Target, a lipocalin-like domain-containing protein from Bacteroidota: MKTLLAGFAVAIAALACTNGSAEQSTTTPALVGTWQLQRGTLIEKGDTTVTDYTKKVSFIKIINDTHFAFMQHDLNKGADSTAVFVAGGGRYELNGNQYTEHLEYCNDRQWEGHDFTFTITLKGDTLVQQGVEKIEKAGIDRLNIEQYVRVKP

Starting design, a 65-residue minibinder: SNITLEEVSKETVVVGGKTYTVTAKVLSADDDPFPLLIIIIEDENGKRYYLVDLTEKEELAEALQ

Predicted structure:
């Protein structure tokens, strides 16, 4: 089917323009809530890796009007070599679809004080957060995608 | 639920005299309301651009026919 490829040509032109469309897909009220991470996708050098966050771990992100907080733990009560506990939080800013986290609190203290900017997409109860990492000295050029579902009361 | 990742197309296109490789991948799971469309565009210098969007399963099925 060539319809998808025609969309690709338009997408290339949009990337060359690089603007404006970032402005209006998400608002702060729509972003507020508790979000359960479903899966992560890493694209690096042609390789795509998918991690299922509905097995063995649970990761939530809580977003209110001013702050985000996240928590992750393994589902085996920390009992073996797969034990995981991660937590952090801070203030965030939303400008169009550009979402910036100021990581002010983190269990891994070396990350405190770092800012992370993501592109977000919200559709229904699905939130997608994506970030591109390019660290030329380390040869890193990758896309990290996180998909969340809104937790209902 | 089962997670499926498929490369659904890979083509070379020319826009403005420049050549790009455009790869489309679809990530879906049985209980997802919206499949994830991942578009990877690589220019002649190896620089990559990414477009990621949520799509309706009906629209995606139609577009792939």
């Amino acid at each position: 089917m060539k319809t998808l490829l025609a969309g690709f040509a338009v997408a290339i032109a949009a990337l060359a323009c690089t603007n404006g469309s970032a402005e209006q897909s998400t608002t702060t009220p729509a972003l507020v809530g508790t979000w359960q991470l479903q899966r992560g996708t890493l694209i690096e050098k042609g390789d795509t890796t998918v991690t299922d966050y509905t097995k063995k771990v649970s990761f939530i992100k809580i977003i209110n009007d001013t702050h985000f907080a996240f928590m992750q733990h393994d589902l085996n009560k920390g009992a073996d070599s797969t034990a995981v506990f991660v937590a952090g939080g801070g203030r965030y800013e939303l400008n169009g679809n550009q979402y910036t986290e100021h990581l002010e609190y983190c269990n891994d203290r070396q990350w405190e004080g770092h800012d992370f900017t993501f592109t977000i997409t919200l559709k229904g109860d699905t939130l997608v957060q994506q970030g591109v990492e390019k660290i030329e000295k380390a040869g890193i050029d990758r896309l990290n995608i996180e998909q969340y579902v809104r937790v209902k009361p | 639920s089962n997670i499926t990742l498929e490369e659904v197309s890979k083509e070379t296109v020319v826009v403005g005299g420049k050549t790009y490789t455009v790869t489309a991948k679809v990530l879906s799971a049985d209980d997802d309301p919206f499949p994830l469309l991942i578009i990877i565009i690589e220019d002649e210098n190896g620089k990559r651009y990414y477009l990621v969007d949520l799509t309706e399963k009906e629209e995606l099925a139609e577009a792939l026919q």

The binder's four strands meet two target surfaces. One is a greasy N-terminal helix, including L5, F8 and I12. The other is a sheet, where I43, V128, L143 and I145 lie among polar residues such as R39, T48 and K123. All structures and binding effects here are computed, and none are measured.

## Variant 1

Compared with the starting design, our first reference, the binder carrying V22Y, A29D, A63M and Q65Y shows a large predicted loss of affinity. No reliable pose emerges. Binder V22, on strand 2, rests against target F8, where tyrosine may be too bulky. The other three original residues only graze the target.

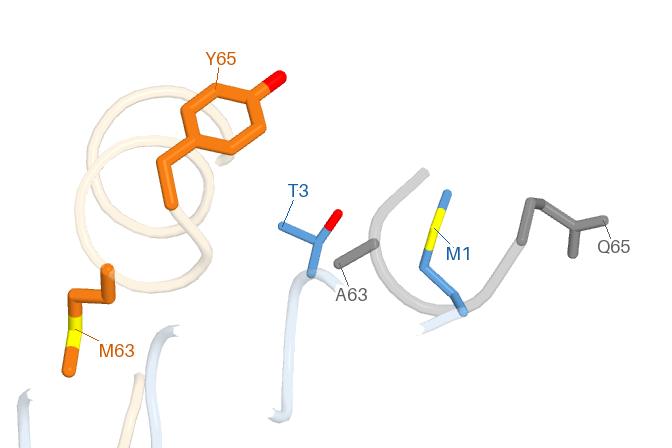
A63M and Q65Y, overlaid on the earlier pose near target M1 and T3, with old side chains gray, new ones orange and target residues blue. Dashes in these pictures mark polar contacts in a single prediction; the text goes by what most predictions agree on, which may be fewer bonds.

## Variant 2

The V22I, K47N, R48Q, L54I variant is predicted to engage less strongly than the reference. Its placement is uncertain. It disturbs binder V22 against target F8, binder R48 against target K45, and binder L54 against target K123, T126 and V128, so the blame is hard to assign.

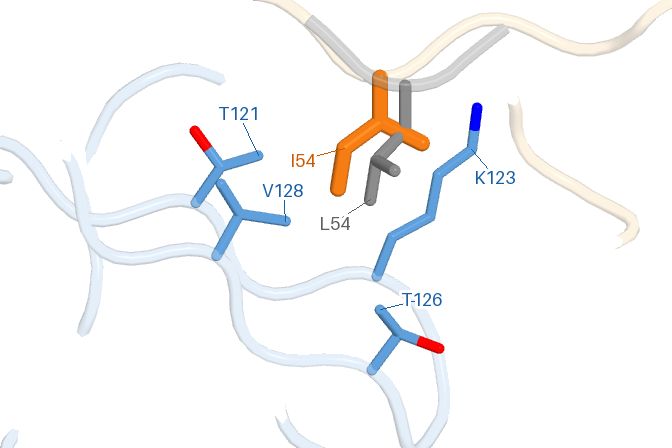
L54I beside target T121, K123, T126 and V128.

## Variant 3

Predicted binding with I3F and V52I: much worse. Binder I3 normally lies on target R39 and D52, and binder V52 on target Q130 and I145. Both replacements add bulk, but without a dependable pose, crowding is only a guess.

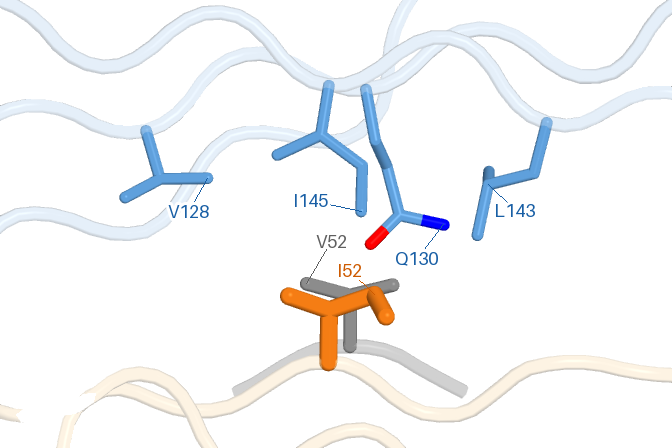
V52I near target V128, Q130, L143 and I145.

## Variant 4

The A24S, F34L, L54A variant is expected to lose much of its affinity. It has no convincing pose. Serine brings a hydroxyl to where binder A24 meets target F8, while the other replacements shrink two side chains covering target K123. Lost nonpolar contact is a plausible cause.

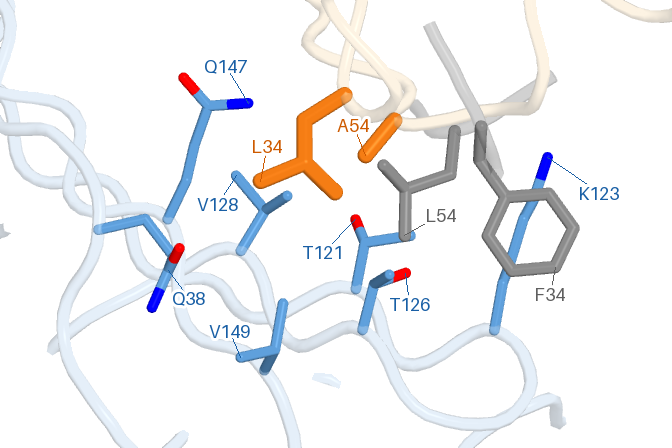
L54A and F34L around target K123, T126 and V128.

## Variant 5

Relative to the reference, K25Y with L27Q makes the modelled interaction far weaker. On strand 2, binder K25 hydrogen-bonds to target T48 and binder L27 leans on target V50. Changing both may loosen this edge, though the variant cannot be placed reliably.

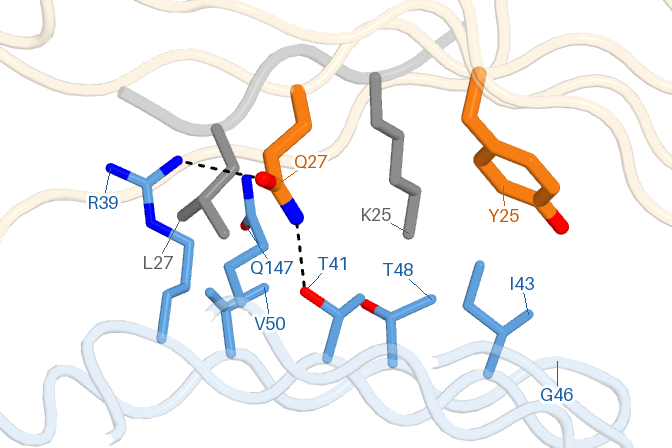
L27Q and K25Y near target T48 and V50.

## Variant 6

I3Y with E62R and A63L is likely a wash for predicted binding. Binder Y3 moves from target R39 and D52 to V50, while binder S1 hydrogen-bonds to the vacated pair, perhaps compensating. Neither replacement in the binder's helix makes lasting contact. The reference stays.

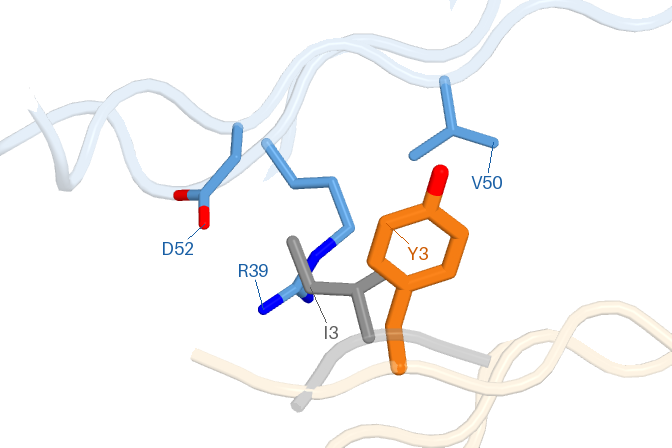
I3Y beside target R39, V50 and D52.

## Variant 7

Against the reference, the binder carrying I3D and L36T shows a large computed drop in affinity. No pose is trustworthy. Aspartate could repel target D52, and threonine offers less nonpolar surface where binder L36, on strand 3, covers target V128, I145 and Q147.

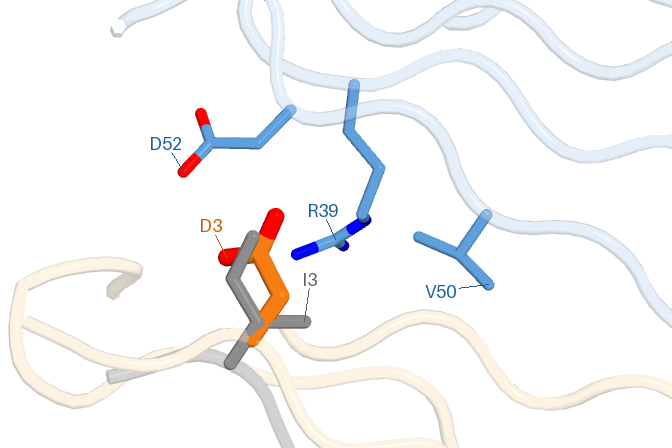
I3D near target R39, V50 and D52.

## Variant 8

The R48Y, L51E, D53F variant is predicted to engage more strongly than the reference. All three sit on strand 4, and the pose shifts. Binder Y48 keeps arginine's contact with target K45, adds a hydrogen bond to its backbone and reaches G46. Binder E51 trades contact with target A11 for a hydrogen bond to S21. Binder F53 settles on target I12, whereas aspartate only brushed T121.

Removing a positive charge beside lysine and giving the helix an aromatic partner could both help, but neither is tested alone. All three carry forward.

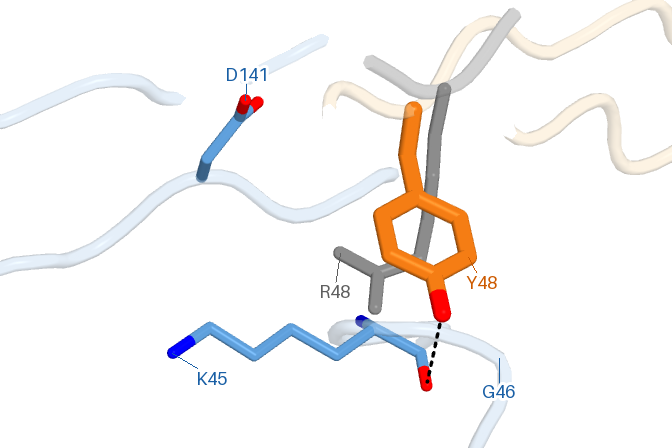
R48Y with target K45, G46 and D141.

## Variant 9

Predicted binding with D32Q and L64I: worse. The binder's loop residue 32 exchanges its salt bridge to target R39 for a hydrogen bond and contact with Q147. Binder D31 takes over the bridge, so charge alone may not explain the loss, and binder F34 and L36 also shed contacts. Position 64 remains marginal.

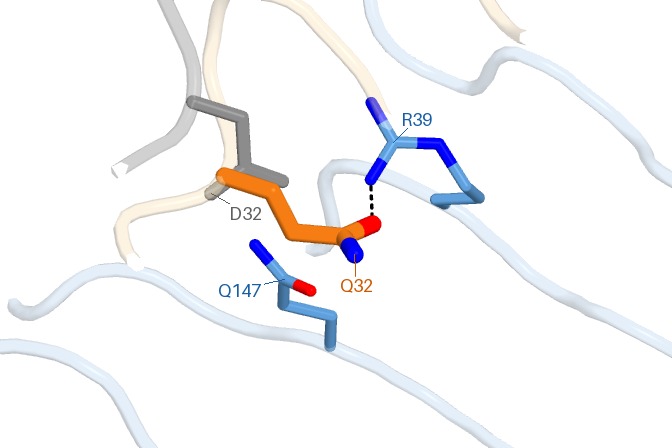
D32Q beside target R39 and Q147.

## Variant 10

The Y20M, L27Q variant is expected to lose affinity. Neither residue at binder position 20 holds a contact in this pose. Binder Q27 leaves target V50 to hydrogen-bond with T41, and binder L36 loses target Q147. Both variants containing L27Q fare poorly, suggesting that leucine suits this spot better.

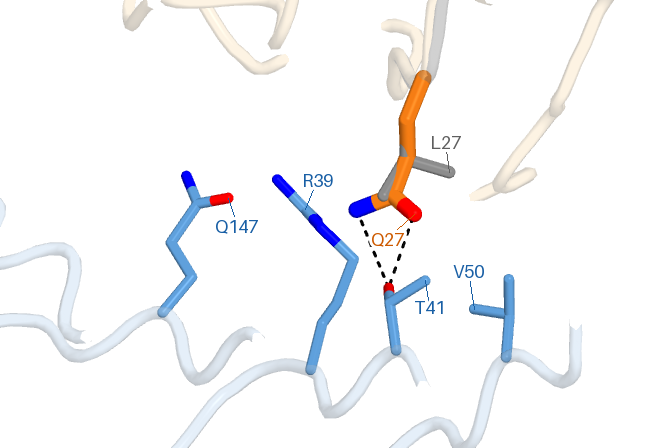
L27Q among target R39, T41, V50 and Q147.

## Variant 11

Relative to the reference, N45D, T55Y, E62R and A63L make the modelled interaction stronger. Only binder L63 reaches the target, grazing L4. Elsewhere, binder Y50 gains target V132, while binder I38 loses target I43 and binder K25 loses its bond to target G46. These contacts don't readily explain the gain. All four replacements join the reference.

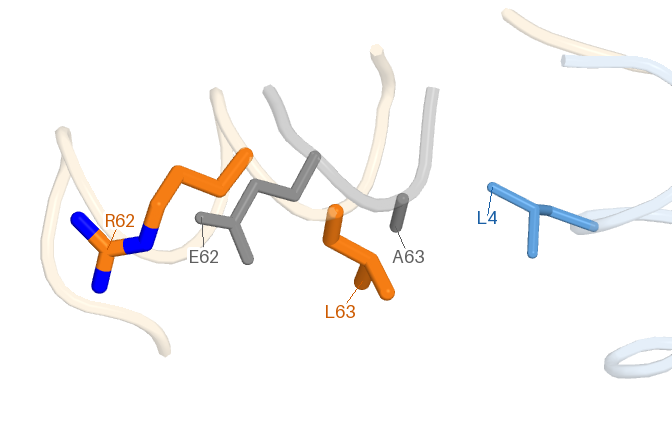
A63L and E62R near target L4.

## Variant 12

I3V with S9R and I40A is likely a major setback for predicted binding. Binder V3 slips from target R39 and D52 to V50, and binder R9 makes firmer contact with target L5. Alanine at binder position 40, on strand 3, no longer reaches target I43, possibly leaving a gap. Binder K25 also loses its bond to target T48.

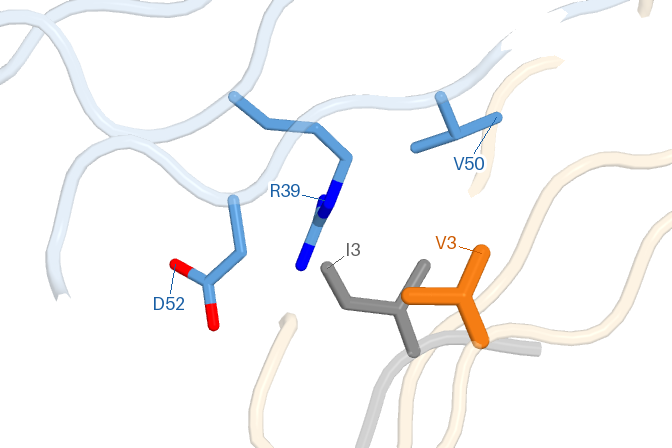
I3V beside target R39, V50 and D52.

## Variant 13

Compared with the reference, the binder carrying L5I, E51L and V52A shows a large predicted loss of affinity. Binder I5 keeps target T48 and adds V50, and binder position 51 switches from target I12 to F8. Binder A52 hardly reaches target Q130 and I145, which valine covered, and binder Y48 loses its hydrogen bond. The missing valine bulk is a reasonable suspect.

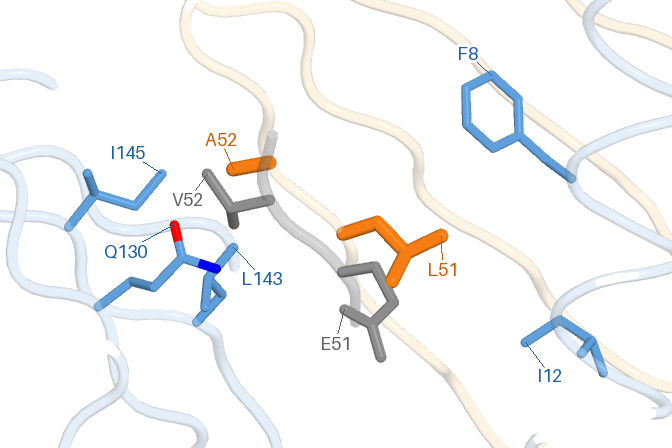
V52A and E51L with target F8, I12, Q130 and I145.

## Variant 14

The V8A, E11Y, I41V, L63R variant is predicted to engage less strongly than the reference. Binder Y11 gains contact and a backbone hydrogen bond with target A6, but the shorter binder V41 lets go of target I12, which may matter more. Binder A8 stays peripheral, and binder R63 loses the light touch on target L4.

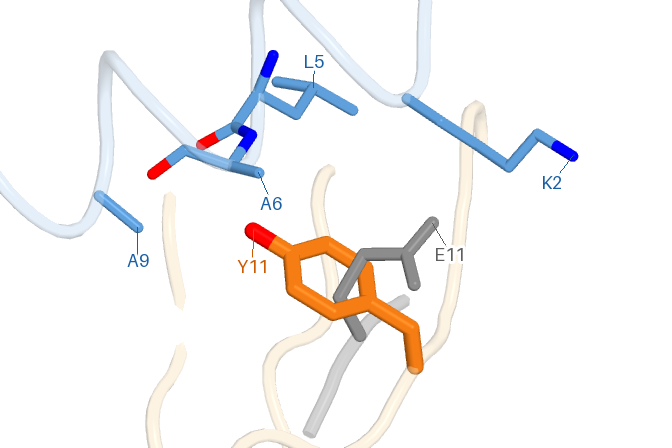
E11Y near target K2, L5, A6 and A9.

## Variant 15

Predicted binding with I40K and L54I: much worse. Binder I54 keeps target K123 and V128, adding T121 and a backbone hydrogen bond to K123. Binder K40, however, abandons target I43, and binder K25 and Y48 lose their hydrogen bonds. As with alanine, the loss coincides with removing I40, suggesting that target I43 needs a substantial nonpolar partner.

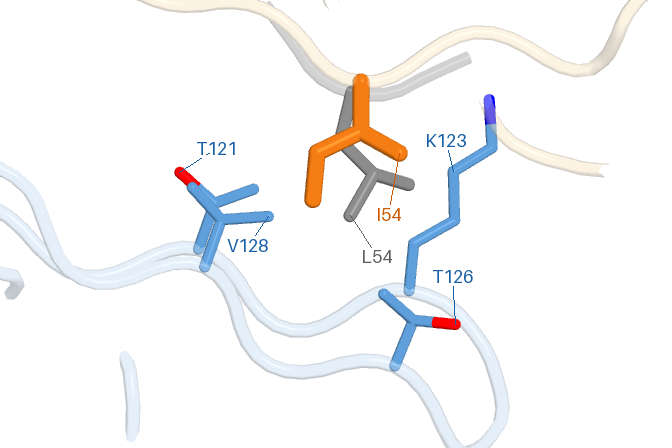
L54I against target T121, K123, T126 and V128.

## Variant 16

The K18R, P35A variant is expected to gain affinity. Neither position contacts the target steadily, before or after. Binder L54 gains a backbone hydrogen bond to target K123, while binder L36 loses target Q147. Removing proline may let strand 3 sit better, but the contacts leave the cause open. Both replacements carry forward.

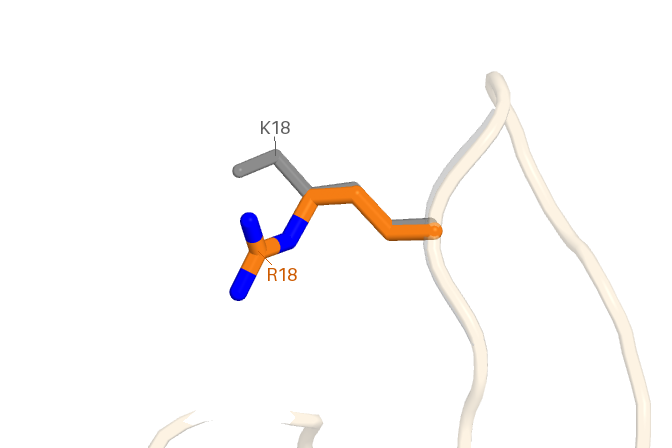
K18R, with no target residue close enough to draw.

## Variant 17

Relative to the reference, K25R with Y50L makes the modelled interaction weaker. Binder R25 preserves the hydrogen bond to target T48. Binder L50 keeps target L143 but trades I43 and V132 for Q130 and I145, and binder Y48 stops leaning on target K45. Tyrosine's ring probably spans this patch better.

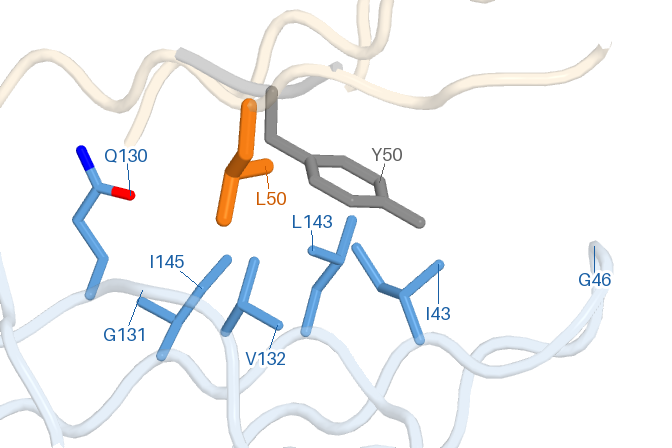
Y50L among target I43, Q130, V132, L143 and I145.

## The resulting design

Variant 16 is the best overall, with far better predicted binding than the start and a confidently modelled interface. It carries K18R, P35A, N45D, R48Y, L51E, D53F, T55Y, E62R and A63L.

Final sequence: SNITLEEVSKETVVVGGRTYTVTAKVLSADDDPFALLIIIIEDEDGKYYYEVFLYEKEELARLLQ

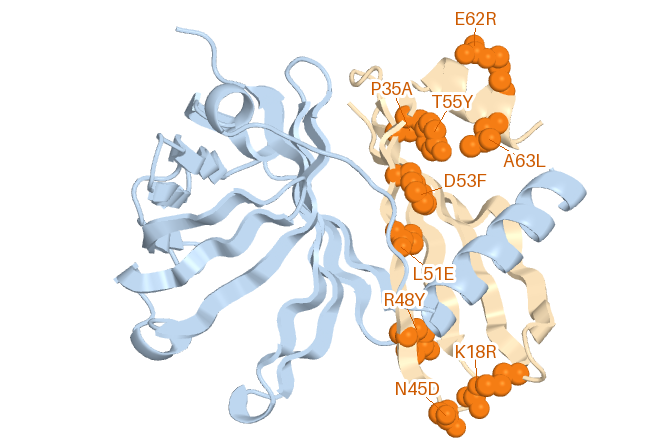
The final complex, with the target pale blue, the binder pale orange and side chains that differ from the start as orange spheres.

## What this target wants

The predictions favor nonpolar coverage of both surfaces, although every replacement comes in a group, so individual preferences are inferences. On the target's sheet, keep branched aliphatic side chains: binder L27 on target V50, L36 on V128, I40 on I43, V52 on Q130 and I145, and L54 on K123 and V128. Aromatics suit the broader patches, with binder F34 on target K123 and T126, and binder Y50 across target I43, V132 and L143. On the target's helix, binder L37 covers F8, binder I39 and F53 cover I12, and binder I41 meets A13.

Around the edges, the favored design pairs binder D32 with target R39, binder K25 with target T48, and binder Y48 with the backbone of target K45. Binder position 3 favors isoleucine and can accommodate tyrosine. Avoid shrinking the central side chains or making them polar, and be wary of trading their packing for a new hydrogen bond.